A leucine sits in a loop between a glycine and a glutamate, offering a greasy foothold on a heavily charged surface. It belongs to our target, the tRNA-binding domain of methionine–tRNA ligase from Parabacteroides distasonis. The binder is a nanobody. Every structure and outcome here is a computed prediction, with no assay behind it.

Target: DFMKLDIRVGTVLECVKVPKADKLLQFRIDDGLEKRTIVSGIAQHYKPEELVGKQVCFIANLAPRKLKGIVSEGMILSAENFDGKLAVITPEKEVKPGSEVK

Starting nanobody: QVQLVESGGGVVQAGGSLRLSCAASGSTFSIKRMAWYRQAPGNVRRLVAAIGRSGSSTNYEDSVRGRFTISRDNAENTVSLQMNSLKPEDTAIYYCNVIAVNTETYTGVPSWGQGTQVTVSS

Modelled complex:
Amino acid sequence: DFMKLDIRVGTVLECVKVPKADKLLQFRIDDGLEKRTIVSGIAQHYKPEELVGKQVCFIANLAPRKLKGIVSEGMILSAENFDGKLAVITPEKEVKPGSEVK
Amino acid sequence: QVQLVESGGGVVQAGGSLRLSCAASGSTFSIKRMAWYRQAPGNVRRLVAAIGRSGSSTNYEDSVRGRFTISRDNAENTVSLQMNSLKPEDTAIYYCNVIAVNTETYTGVPSWGQGTQVTVSS
Repeated sequence: DFMKLDIRVGTVLECVKVPKADKLLQFRIDDGLEKRTIVSGIAQHYKPEELVGKQVCFIANLAPRKLKGIVSEGMILSAENFDGKLAVITPEKEVKPGSEVK
Repeated sequence: QVQLVESGGGVVQAGGSLRLSCAASGSTFSIKRMAWYRQAPGNVRRLVAAIGRSGSSTNYEDSVRGRFTISRDNAENTVSLQMNSLKPEDTAIYYCNVIAVNTETYTGVPSWGQGTQVTVSS
């Protein structure tokens, strides 16, 4: 049986670089239920200040993973061009945190 | 690691009520979000309701809002779904899902129940 990915919109409350991990950003996301931590490997594409206050799409039902000592509770969705340029996926209009992506 | 035991499913007339329960067991984990998903015949599994660690924050699929209530008991590591005003379209296999982290290794443990059938007859 295929498990459906539960993709939601969340608001970035905080974003910081992960010490000694130059590719990682640590996010605090308002997921509509609580604040969750997600670690993402997009630091070479974004400075933290660009992301605070933005809405992102994330996978809400992944098993947490420990990355550089931080428990990551999901995955932020991004699109990457063939030339390696990357952009986070965001709703075109503001929605409530926790809104379903369908 | 984390073991989930679901109960409370069954056959009920439209307009009726059922209460689902899911007990999570294991002594070396921290349970974060708990949730109920359902899968109707021919469809993918979709979220019904979720509840945060404290038990005070909840999220519901629009079609069940006002009819279903999710709750959790952190002392017993159980999550429940009170389903009122049931409709034939609520017929599905209901699955318990938890997000859990092993307290010694700090690694996630994906956990789903086996599912419990809810059938609402008209």

Numbering runs sequentially along each chain, without an antibody scheme. All substitutions are in the nanobody, and each trial is compared with the working design, the best so far.

## Trial 1: positions 102 and 110

Is the Asn102Arg, Pro110Ala variant predicted to bind worse? No, better, and it becomes the working design. The starting nanobody has no reliable placement on the target. Now Ala110, in the CDR3 loop, rests against target Ala63, while Arg102 finds no lasting partner. Removing proline may free the backbone, but either substitution could be responsible.

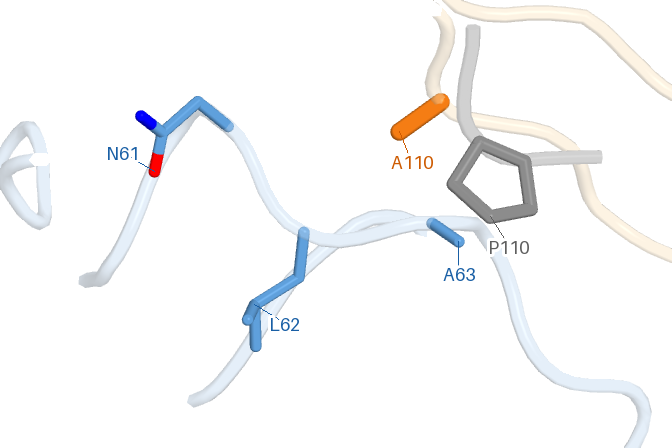
Pro110Ala near target Asn61, Leu62 and Ala63, with the old side chain gray, the new one orange and target residues blue. Throughout, dashed lines are the polar contacts of just the one model drawn; the text follows the consensus of the predictions, so the two can differ.

## Trial 2: positions 52 and 108

How do Gly52Asn and Gly108Thr affect the predicted favourability of binding? It drops steeply, and no dependable pose remains. Gly52 in CDR2 brushes target Leu33 and Glu34, and Gly108 in CDR3 brushes target Ala63 and Pro64. Either spot might lack room for a side chain.

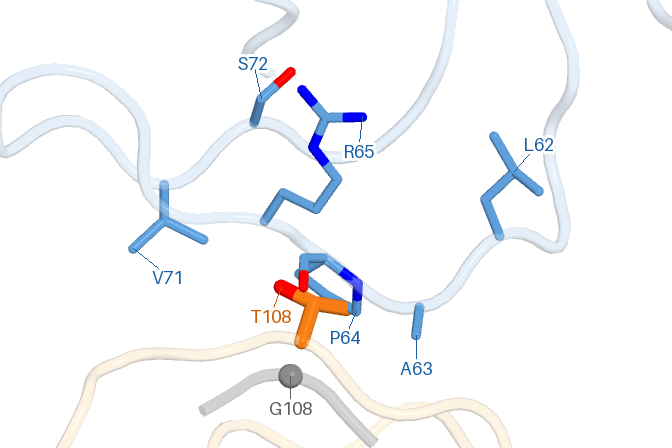
Gly108Thr, overlaid on the earlier pose, near target Ala63, Pro64 and Val71.

## Trial 3: position 52

How would Gly52Arg alone change modelled engagement? It weakens it greatly. Arginine might seem a match for target Glu34, but glycine's light contact gives way to an uncertain pose. Fit probably matters more than charge here.

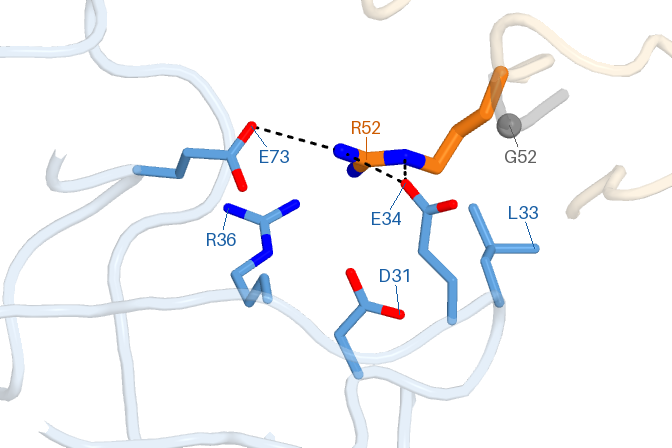
Gly52Arg near target Leu33 and Glu34.

## Trial 4: position 108

Would Gly108Arg tighten or loosen the predicted grip? Loosen it considerably, with no convincing placement left. The close approach to target Ala63 and Pro64 may depend on glycine's small size or backbone flexibility.

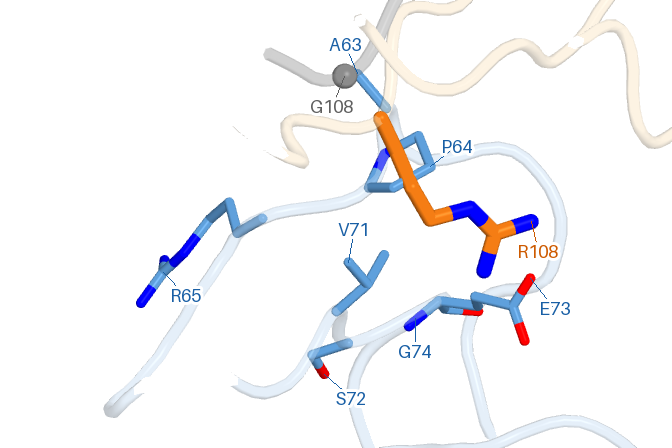
Gly108Arg, overlaid on the earlier pose, near target Ala63, Pro64 and Arg65.

## Trial 5: position 59

Is Asn59Trp expected to bind worse? No, far better, and it joins the working design. Asn59 in CDR2 grazes target Gly32 and Leu33. Tryptophan keeps those light contacts and also reaches target Arg8 and Gly98. Its broad ring plausibly covers more surface, outweighing a lost salt bridge between nanobody Arg33 and target Asp6.

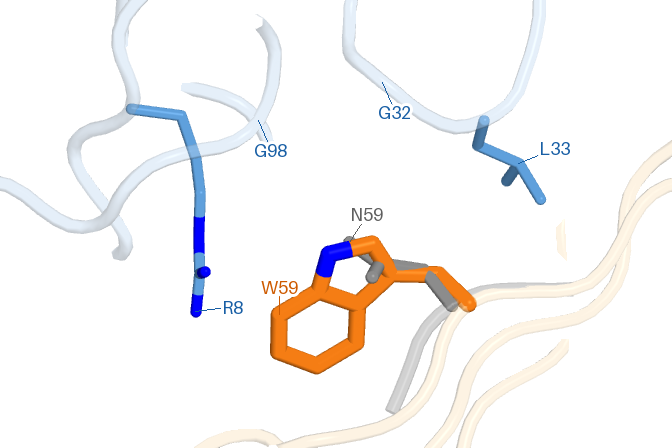
Asn59Trp among target Arg8, Gly32, Leu33 and Gly98.

## Trial 6: position 52

What does Gly52Ala do to the computed favourability of binding? It falls sharply. Yet alanine packs against target Leu33, which glycine only skims. Nanobody Ser57 also gains a hydrogen bond to that leucine's backbone, and nanobody Tyr106 settles against target Val71. The contacts don't explain the loss; perhaps the loop needs a shape that glycine adopts most easily.

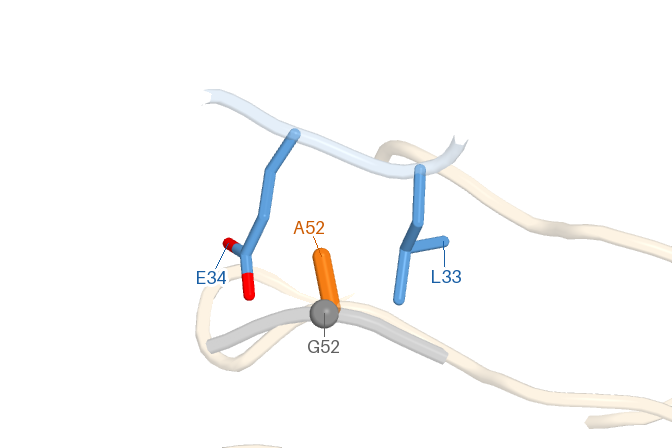
Gly52Ala beside target Leu33 and Glu34.

## Trial 7: positions 28 and 53

How would Thr28Asp with Arg53Lys change predicted engagement? It becomes much weaker, and the pose is no longer trustworthy. Thr28 in CDR1 has no steady partner, whereas Arg53 in CDR2 forms salt bridges with target Glu34 and Glu73, plus a backbone hydrogen bond to Glu34. Lysine may span two carboxylates less well, though Asp28 could share the blame.

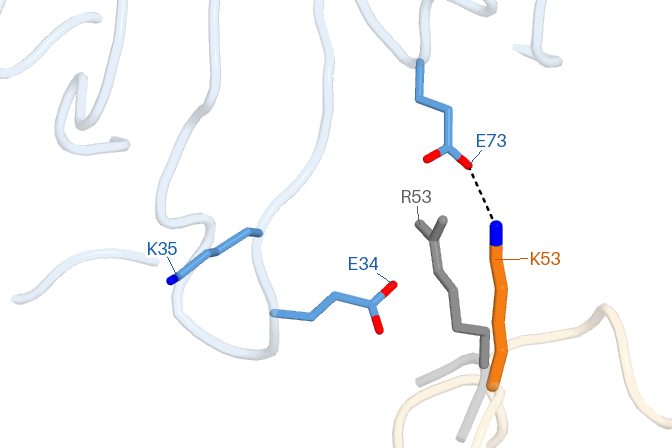
Arg53Lys near target Glu34, Lys35 and Glu73.

## Trial 8: positions 57 and 59

Would Ser57Phe with Trp59Met tighten or loosen the modelled grip? Loosen it a great deal, leaving the placement unresolved. Ser57 in CDR2 lies against target Leu33, where phenylalanine may be too bulky, and methionine gives up tryptophan's flat ring. Their effects can't be separated.

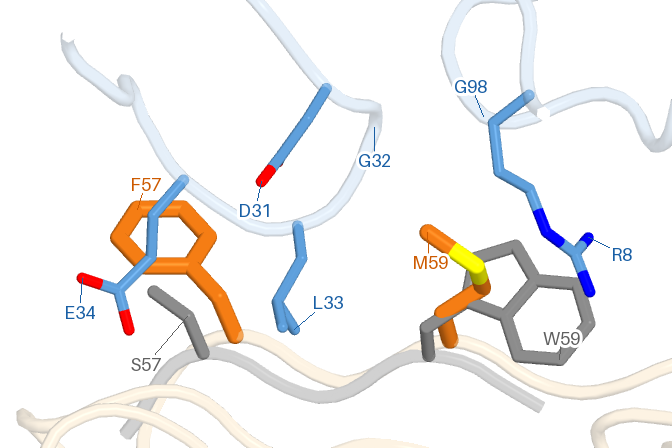
Ser57Phe and Trp59Met near target Arg8, Gly32 and Leu33.

## Trial 9: position 99

Is Ile99Val predicted to bind worse? Yes, far worse. Ile99 in CDR3 packs against target Asn61 and Pro64, but valine, one carbon smaller, keeps only Pro64. Nanobody Arg33 regains its salt bridge to target Asp6 while losing its packing on target Leu33. Snug packing seems worth more than that charge pair.

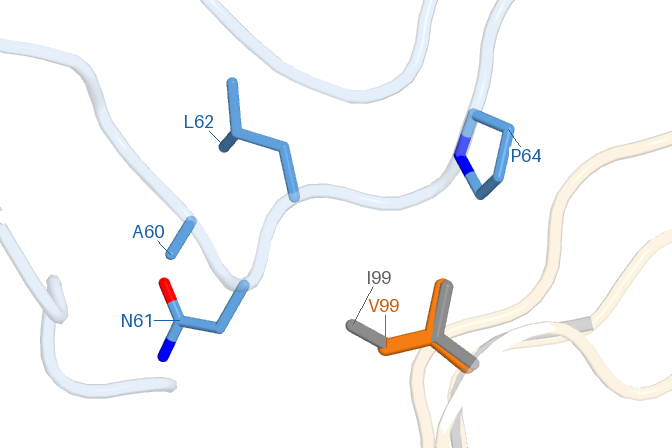
Ile99Val beside target Asn61 and Pro64.

## Trial 10: position 53

How does Arg53Trp affect the predicted favourability of binding? It plunges, and no reliable pose emerges. Tryptophan cannot form arginine's salt bridges to target Glu34 and Glu73, which suggests that they help anchor CDR2.

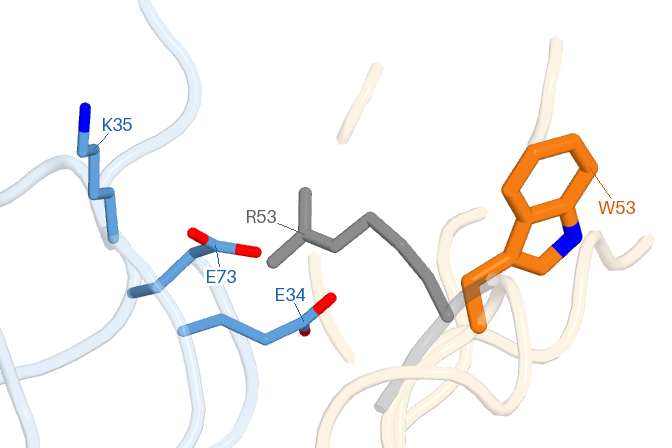
Arg53Trp, overlaid on the earlier pose, near target Glu34 and Glu73.

## Trial 11: positions 99 and 108

How would Ile99Ala with Gly108Lys change computed engagement? It weakens it severely, leaving the pose in doubt. Alanine removes most of the side chain that meets target Asn61 and Pro64, while lysine adds bulk beside target Ala63. Earlier trials make both suspect.

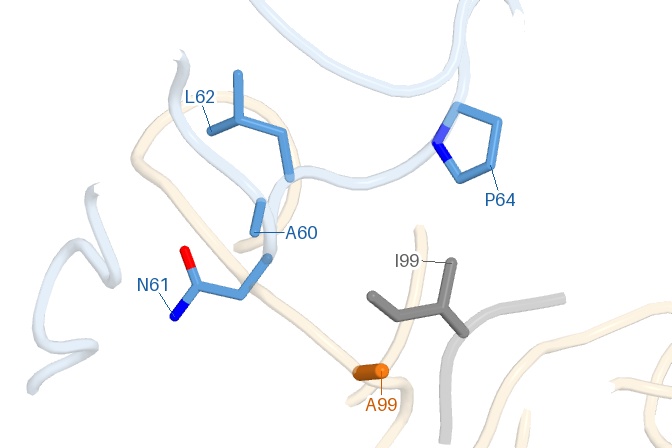
Ile99Ala, overlaid on the earlier pose, near target Asn61 and Pro64.

## Trial 12: positions 51 and 57

Would Ile51Thr with Ser57Ala tighten or loosen the predicted grip? Neither, likely, so the working design stays. In CDR2, Thr51 grazes target Leu33 just as isoleucine does. Ala57 trades serine's packing on that leucine for lighter contact with it and target Glu34. The serine hydroxyl appears dispensable, at least in this pairing.

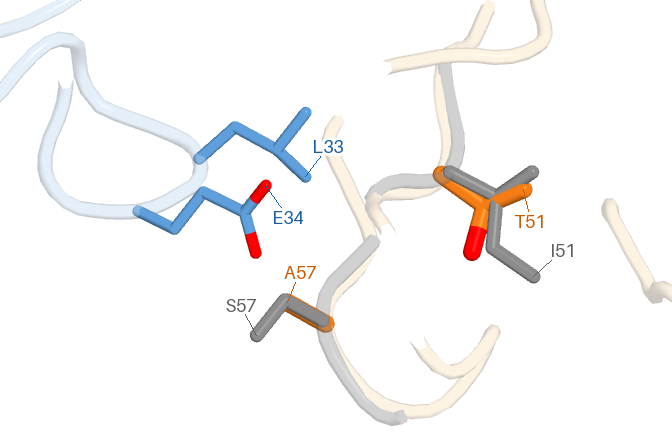
Ile51Thr and Ser57Ala near target Leu33 and Glu34.

## Trial 13: position 57

Is Ser57Asn expected to bind worse? Yes, much worse. Asparagine still packs against target Leu33, and nanobody Arg45 gains contact with target Lys4, so the contacts offer no explanation. A preference for small residues would fit the serine, alanine, asparagine and phenylalanine results.

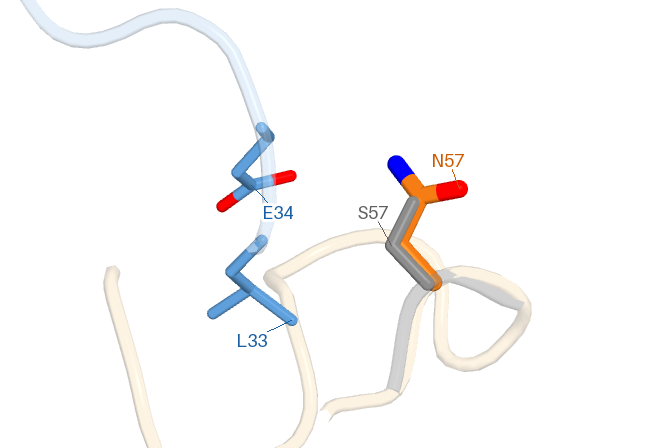
Ser57Asn beside target Leu33 and Glu34.

## Trial 14: positions 108 and 110

What do Gly108Leu and Ala110Gly do to the modelled favourability of binding? It falls a long way, with no credible pose. Leucine may crowd target Ala63 and Pro64, while glycine removes the methyl group resting on Ala63. Either could hurt.

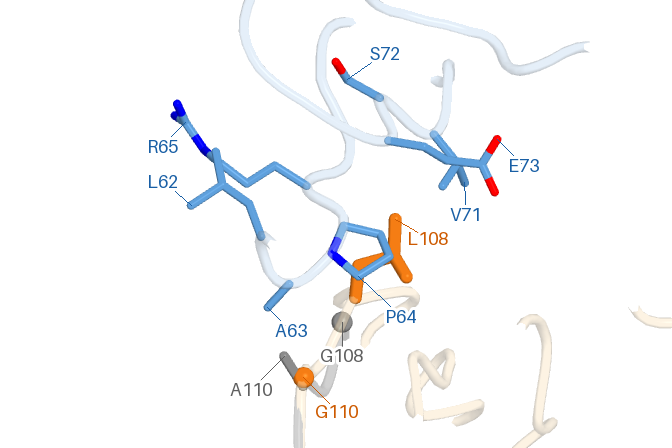
Gly108Leu and Ala110Gly, overlaid on the earlier pose, near target Ala63 and Pro64.

## Trial 15: positions 51 and 106

How would Ile51Val with Tyr106Gln change predicted engagement? It strengthens it, and both enter the working design. Val51 keeps isoleucine's light contact with target Leu33. In CDR3, Tyr106 skims target Lys66, while glutamine also reaches target Val71. Elsewhere, nanobody Lys32 packs against target Glu73, and nanobody Arg45 gains a backbone hydrogen bond to target Lys4. The interface may settle better overall, though neither substitution can claim sole credit.

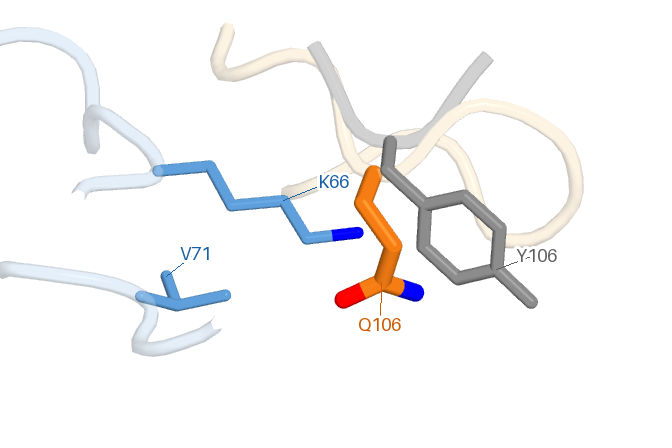
Tyr106Gln near target Lys66 and Val71.

## Trial 16: position 33

Would Arg33Trp tighten or loosen the computed grip? Loosen it drastically, with no settled pose. Nanobody Arg33, in CDR1, packs against target Leu33 but sits close to the like charge of target Arg36. Tryptophan removes that repulsion, yet its rigid ring probably cannot fit where the flexible arginine does.

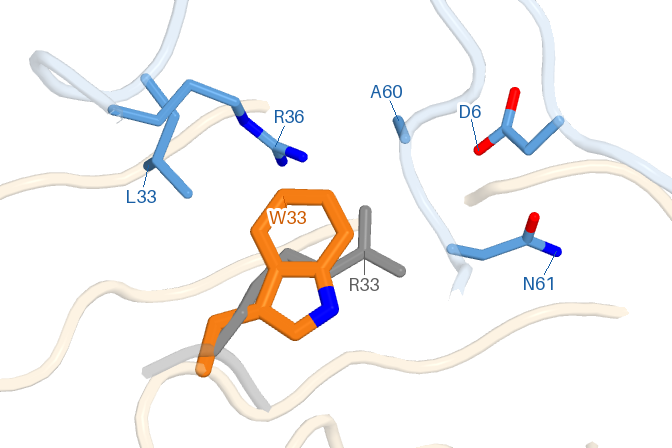
Arg33Trp, overlaid on the earlier pose, near target Asp6, Leu33 and Arg36.

## Trial 17: position 109

Is Val109Ile predicted to bind worse? No, about equally, and it is not kept. Either CDR3 side chain only brushes target Ala63 and Pro64. Nanobody Val44 and Arg45 lose their packing and backbone hydrogen bond, respectively, with target Lys4, at little apparent cost.

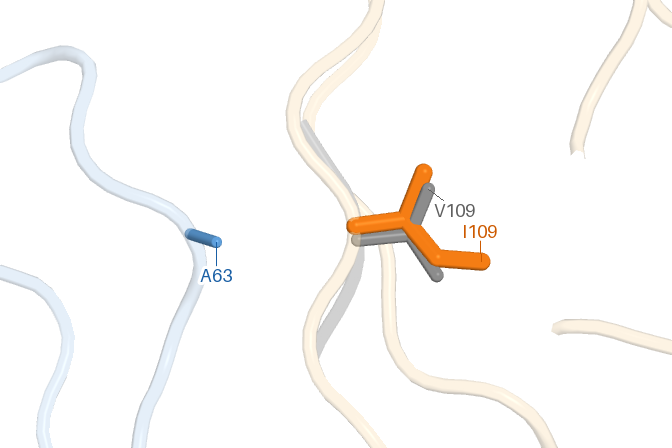
Val109Ile near target Ala63.

## What the target wants

The best design carries Ile51Val, Asn59Trp, Asn102Arg, Tyr106Gln and Pro110Ala. It has a confident modelled interface and is predicted to bind far better than the start.

Final nanobody: QVQLVESGGGVVQAGGSLRLSCAASGSTFSIKRMAWYRQAPGNVRRLVAAVGRSGSSTWYEDSVRGRFTISRDNAENTVSLQMNSLKPEDTAIYYCNVIAVRTETQTGVASWGQGTQVTVSS

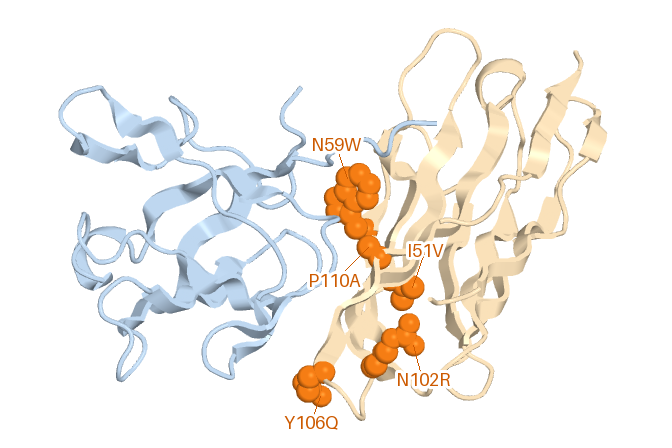
The final complex, with the target pale blue, the nanobody pale orange and side chains that differ from the start as orange spheres.

The predictions favor surrounding target Leu33 with a flexible Arg33, a small residue at 57 and the broad ring of Trp59, which packs against it in the final model. Beside them, nanobody Arg53 supplies positive charge for target Glu34 and Glu73.

Along target Asn61 to Pro64, they favor compact hydrophobic packing from nanobody Ile99, Val101 and Ala110. The framework adds contacts that no trial varies directly: Tyr37 hydrogen-bonds to target Asp6, Arg45 and Arg46 pair with target Asp1 and Glu100, Leu47 meets target Arg8, and Trp112 rests on target Met3.

Nanobody positions 51 and 109 appear to tolerate modest changes. The predictions argue against replacing Gly52 or Gly108, shortening Ile99, enlarging Ser57, or putting tryptophan in place of Arg33 or Arg53.